Researcher: The binder covers a surface of an Actinomadura acyl dehydratase where helices and loops lie beside the exposed edge of a β-strand.

The target sequence is: MTETEAIPAALAEVAPVERVATHLQAFLFSAATWNPHRIHYDRDYARHEGHPDVLVQSHLHACFISQALLNTVGDGARLVRFGWQNRAIACPGQRLVISGRAVAAASTGAGLRVDYELDERHESGEVAAVAWASVVLHARTSPLTRTRRRPS

The starting design, a 70-residue minibinder, is: MSLSDDFFFRLFRIIQDFNRKFGYRSIRVDPDDPSKLVYPRYEIDFDPDTGEVTARVTNDDDEKKLVVYL

How do they fit together?

Modeller: The binder's first helix lies across target residues including Thr33, Cys63 and Leu70. Its first strand pairs with the target's backbone at Val80, Phe82 and Trp84. Every structure and outcome here reflects a computed view of the interface, with no laboratory measurement behind it. Each round makes substitutions in the best binder so far, the template.

Researcher: With F8H and F46R, would the binder lose grip?

Modeller: Yes, its predicted grip loosens greatly. In the template, helix residue Phe8 rests against the target's Gln67 and Leu70, and strand residue Phe46 against the target's Leu79 and Val80. The variant cannot be placed reliably on the target. Polar groups may suit these greasy patches poorly, but neither substitution can be blamed alone.

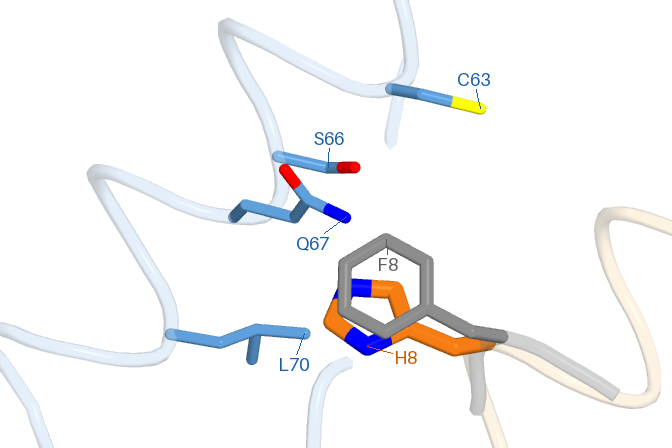
F8H is shown with the old side chain gray, the new one orange, and target residues Cys63, Ser66, Gln67 and Leu70 blue. Throughout, dashed lines are the polar contacts of just the one model drawn; only those that persist from model to model count as bonds in the text.

Researcher: Does F12E lose or gain affinity?

Modeller: It loses predicted affinity. The binder's Phe12 reaches from the helix to the target's Phe29, Thr33 and Cys63. Glutamate keeps only Thr33 of these, while hydrogen bonding to the target's His59. That bond apparently cannot replace the ring's nonpolar packing.

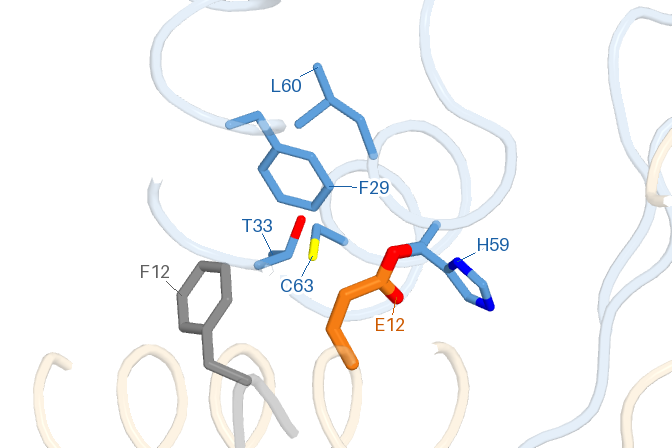
F12E is shown with target residues Phe29, Thr33, His59 and Cys63.

Researcher: Does the variant with I27V, Y39K and P48M outperform the template?

Modeller: No, it is predicted to underperform. All three lie in binder loops. Val27 loses a faint touch on the target's Leu55 and Ile89, and Lys39 gives up the target's Asn86 and Ala88, although Met48 adds the target's Val136. Their separate effects are unresolved.

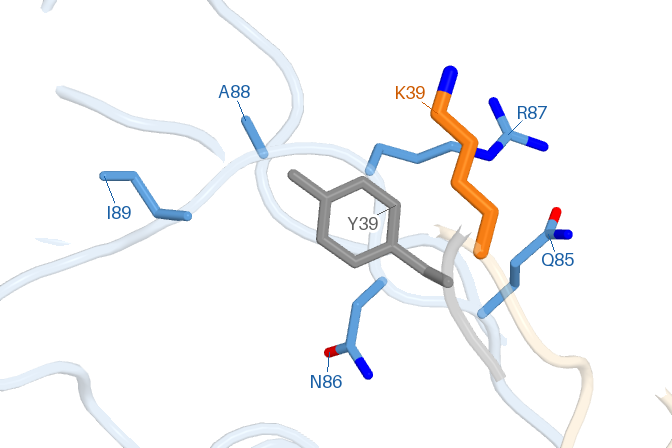
Y39K is shown with target residues Gln85 to Ile89.

Researcher: Does A55Y push affinity up or down?

Modeller: Up, in the prediction, so it enters the template. Ala55, on the binder's second strand, has no lasting target contact, whereas tyrosine hydrogen bonds to the target's His59. Its length probably bridges a gap that alanine cannot.

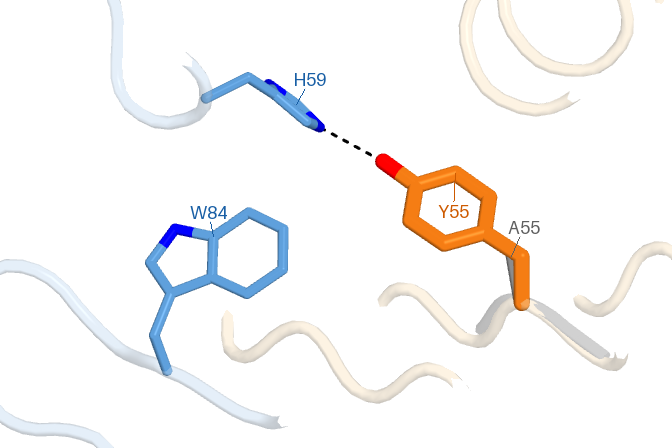
A55Y is shown with target residues His59 and Trp84.

Researcher: Can Q16R be regarded as beneficial?

Modeller: No, it is computed to be inconsequential, and the template stands. At this helix position, both side chains lie against the target's Thr33 and Trp34. Arginine loses glutamine's hydrogen bond to the backbone of target Ala32, which seems dispensable or offset by nearby packing changes.

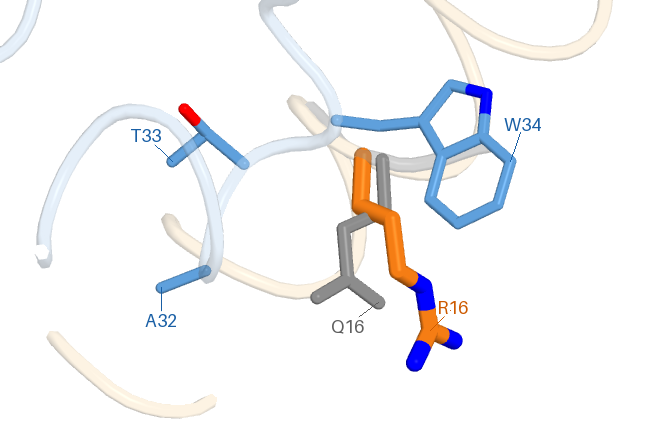
Q16R is shown with target residues Ala32, Thr33 and Trp34.

Researcher: How would you classify Q16R together with I27F and D45E?

Modeller: As affinity-enhancing in the model, and all three are carried forward. The binder's Phe27 settles against the target's Leu55, which isoleucine only grazed. On the binder's strand, Glu45 loses the salt bridge that Asp45 makes to the target's Arg81. Arg16 behaves as before. The larger loop side chain is a plausible cause, but this round does not isolate it.

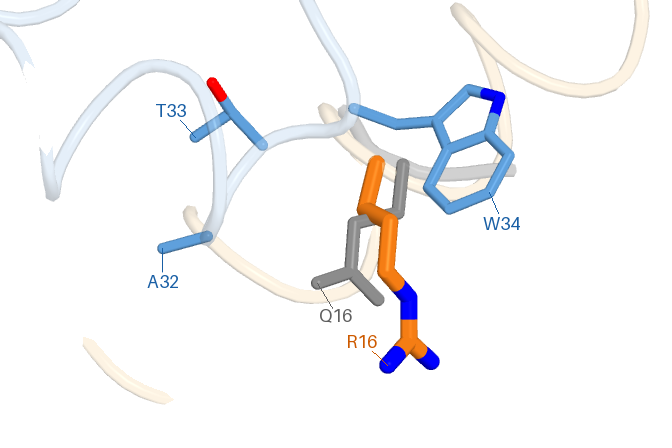
Q16R is shown beside target residues Ala32, Thr33 and Trp34.

Researcher: Would L11F with V29R loosen the grip?

Modeller: No, the modelled grip tightens, and both join the template. On the binder's helix, Leu11 only brushes the target's Cys63, while Phe11 nestles among the target's His59, Ala62, Cys63 and Trp84. In the binder's loop, Arg29 hydrogen bonds to the backbone of target Glu49, where valine had no stable contact. Either the filled space or the new bond could contribute.

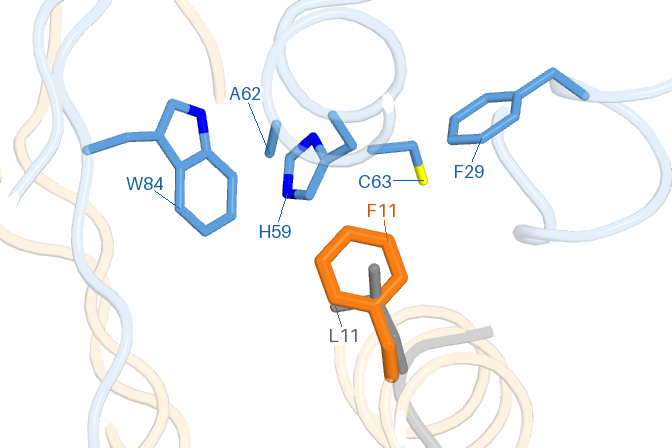
L11F is shown with target residues His59, Ala62, Cys63 and Trp84.

Researcher: Is Y39D a gain or a loss?

Modeller: A loss of predicted affinity. The binder's Tyr39 lies along the target's Asn86, Arg87 and Ala88 and hydrogen bonds to the backbone of target Ile89. Aspartate retains only Asn86 of these, bonding to its backbone. The short, charged side chain probably covers too little of this loop.

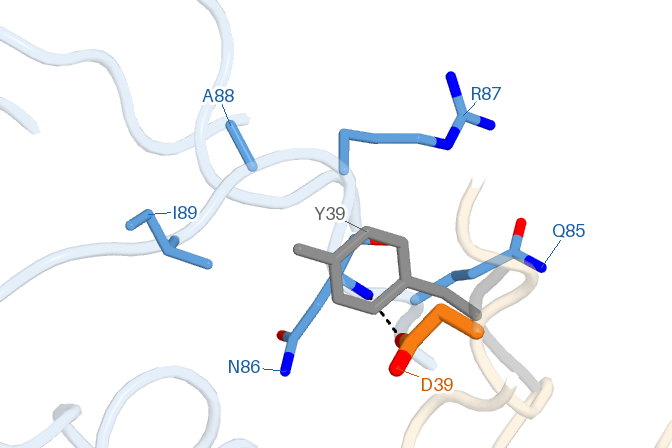
Y39D is shown with target residues Gln85 to Ile89.

Researcher: Does Y24P with V67I outperform the template?

Modeller: No, predicted performance is on par, so neither is kept. The binder's loop residue Tyr24 touches the target's Asn35 and His37 and hydrogen bonds to its His40. Proline rests against the target's Asn35 and Pro36 instead, perhaps an even trade. Binder position 67, on the third strand, makes no persistent contact either way.

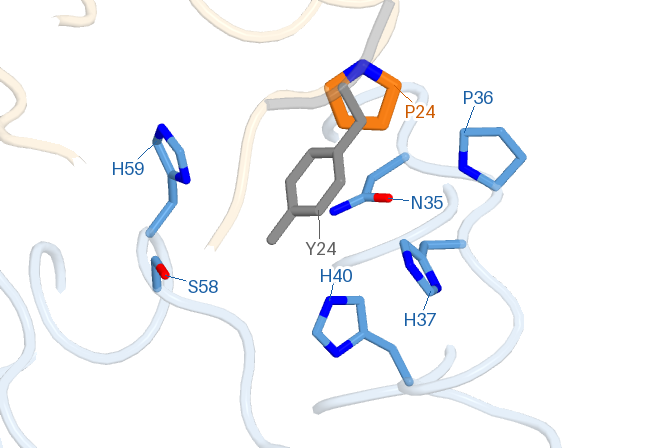
Y24P is shown with target residues Asn35, Pro36, His37 and His40.

Researcher: Which way does Y39F move affinity?

Modeller: Neither way, as modelled, and tyrosine stays. Phenylalanine lacks the hydrogen bond to the target's Ile89 but still covers its Asn86, Arg87 and Ala88. Taken with aspartate, this suggests that the ring matters more than the hydroxyl.

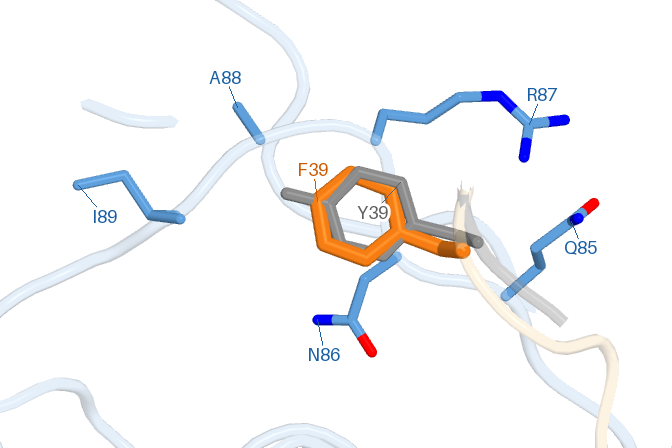
Y39F is shown with target residues Gln85 to Ile89.

Researcher: Are F8Y, F9Y and Y24P beneficial together?

Modeller: No, they are predicted to make little difference and are not adopted. The binder's Tyr8 keeps phenylalanine's packing and adds hydrogen bonds to the target's Ser66 and Gln67 backbone. Such bonds may merely replace bonds to water. Neighbouring binder position 9 still has no regular target contact, and Pro24 repeats its earlier trade.

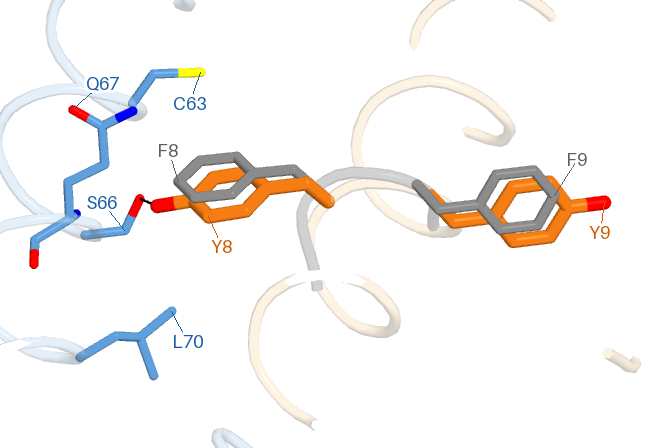
F8Y and F9Y are shown with target residues Cys63, Ser66, Gln67 and Leu70.

Researcher: Classify F7I with R41P and E45P: enhancing, reducing or neutral?

Modeller: Strongly affinity-reducing, by prediction. In the template, helix residue Phe7 meets the target's Ser66, Leu70 and Leu79, Arg41 meets its Gln85 and Trp132, and Glu45 skims its Val80 and Arg81. No dependable bound arrangement emerges for the variant. Proline lacks a backbone NH, so two could disrupt the pairing strand, though losing the ring may also matter.

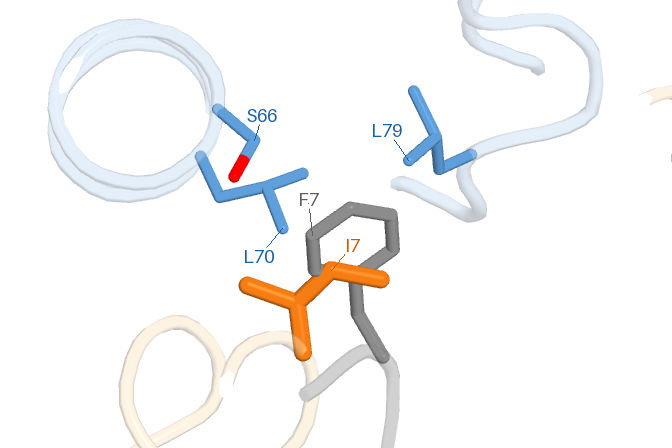
F7I is shown with target residues Ser66, Leu70 and Leu79.

Researcher: Would L3P with F8Y cost any grip?

Modeller: No, the expected grip stays about the same, and the template is unchanged. Near the start of the binder's helix, Pro3 keeps leucine's contacts with the target's Asp75 and Ala77 but loses Arg78. The binder's Tyr8 again adds its hydrogen bonds without evident overall benefit.

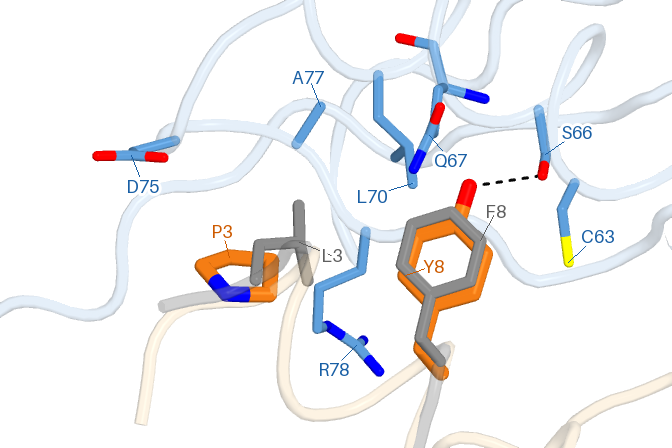
F8Y and L3P are shown with target residues Ser66, Gln67, Asp75, Ala77 and Arg78.

Researcher: Does F27S with F46I gain or lose affinity?

Modeller: It loses computed affinity. The binder's Ser27 lets go of the target's Leu55. Its Ile46 preserves the backbone bond to the target's Val80 but loses the packing there. Either missing ring could account for the decline.

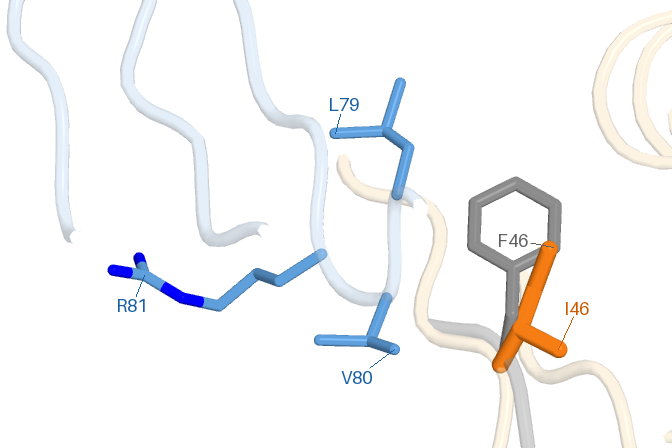
F46I is shown with target residues Leu79, Val80 and Arg81.

Researcher: Does I15K bind better than the template?

Modeller: No, it is expected to underperform. Both side chains reach from the helix to the target's Thr33 and His59, so those contacts don't explain it. Partly burying a charge may be costly, and the binder's Tyr24 also loses its bond to the target's His40.

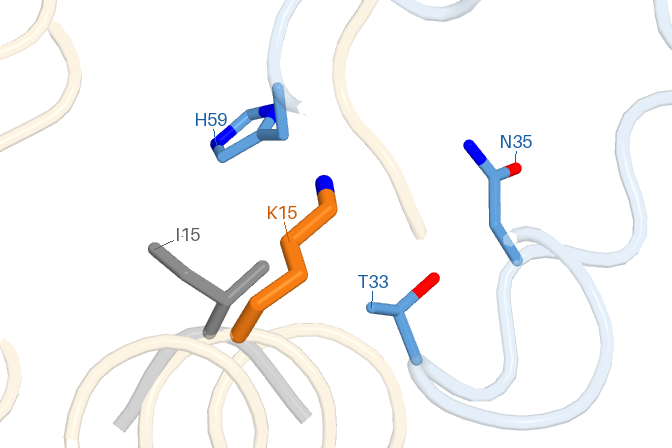
I15K is shown with target residues Thr33, Asn35 and His59.

Researcher: Does Y24P alone send affinity up or down?

Modeller: Neither direction, the prediction suggests, so it is not kept. Proline again exchanges the target's His37 and His40 for Pro36. This loop position apparently tolerates either arrangement.

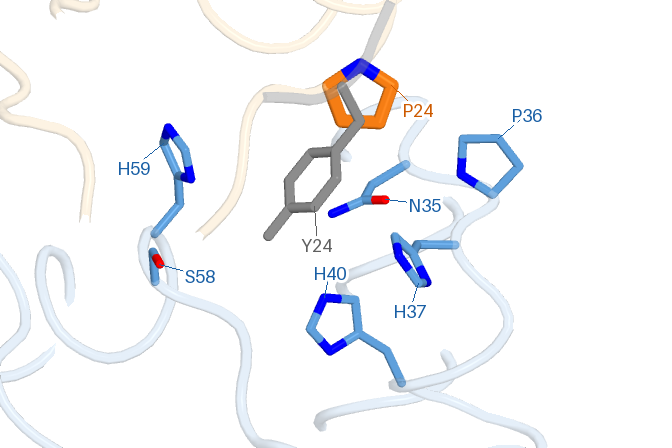
Y24P is shown beside target residues Asn35, Pro36, His37 and His40.

Researcher: Is F11T with R41N beneficial for engaging the target?

Modeller: No, it is modelled as detrimental. The binder's Thr11 loses all of the ring's contacts around the target's His59 and Trp84. Its Asn41 hydrogen bonds to the target's Gln85 but no longer reaches Trp132. Lost packing is a likely cause, though the two effects cannot be separated.

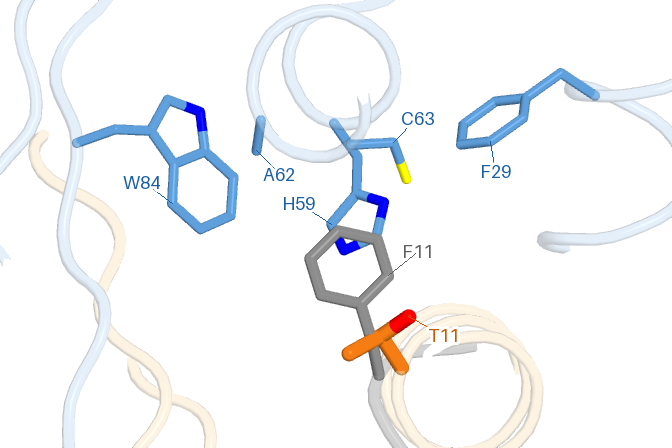
F11T is shown with target residues His59, Ala62, Cys63 and Trp84.

Researcher: Which design comes out best overall?

Modeller: The one carrying L11F, Q16R, I27F, V29R, D45E and A55Y. It is predicted to bind far better than the start, with a confidently modelled interface.

Its sequence is: MSLSDDFFFRFFRIIRDFNRKFGYRSFRRDPDDPSKLVYPRYEIEFDPDTGEVTYRVTNDDDEKKLVVYL

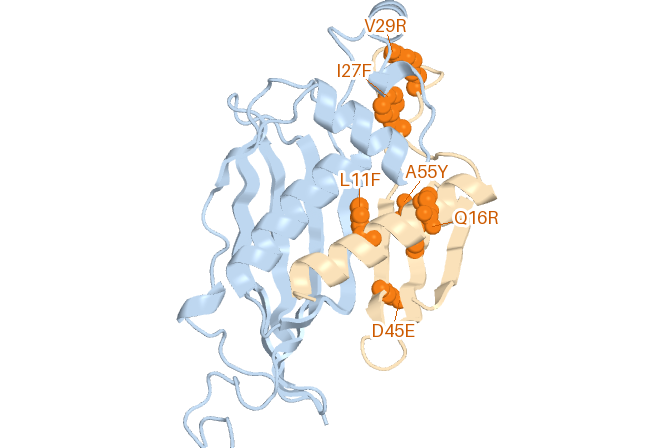
The final complex is shown with the target pale blue, the binder pale orange, and side chains that differ from the start as orange spheres.

Researcher: What does this target want from a binder?

Modeller: The predictions favor a nonpolar helix face, with aromatic rings at binder positions 7, 8, 11 and 12 and isoleucine at 15. Beside it, they favor a strand whose Tyr42, Ile44 and Phe46 pair with the target's backbone. Around that core, the binder does well with a ring at 39 and a tyrosine at 55 reaching the target's His59. Its Phe27 and Arg29 may extend the interface, though the evidence for them, as for 7, 8, 11 and 46, comes from combined substitutions. Binder positions 16 and 24 tolerate the alternatives tried.

The predictions disfavor glutamate at 12, lysine at 15 and aspartate at 39, along with combinations that strip rings from the core or put prolines in the pairing strand. Where a new hydrogen bond comes at the expense of aromatic packing, they favor keeping the packing.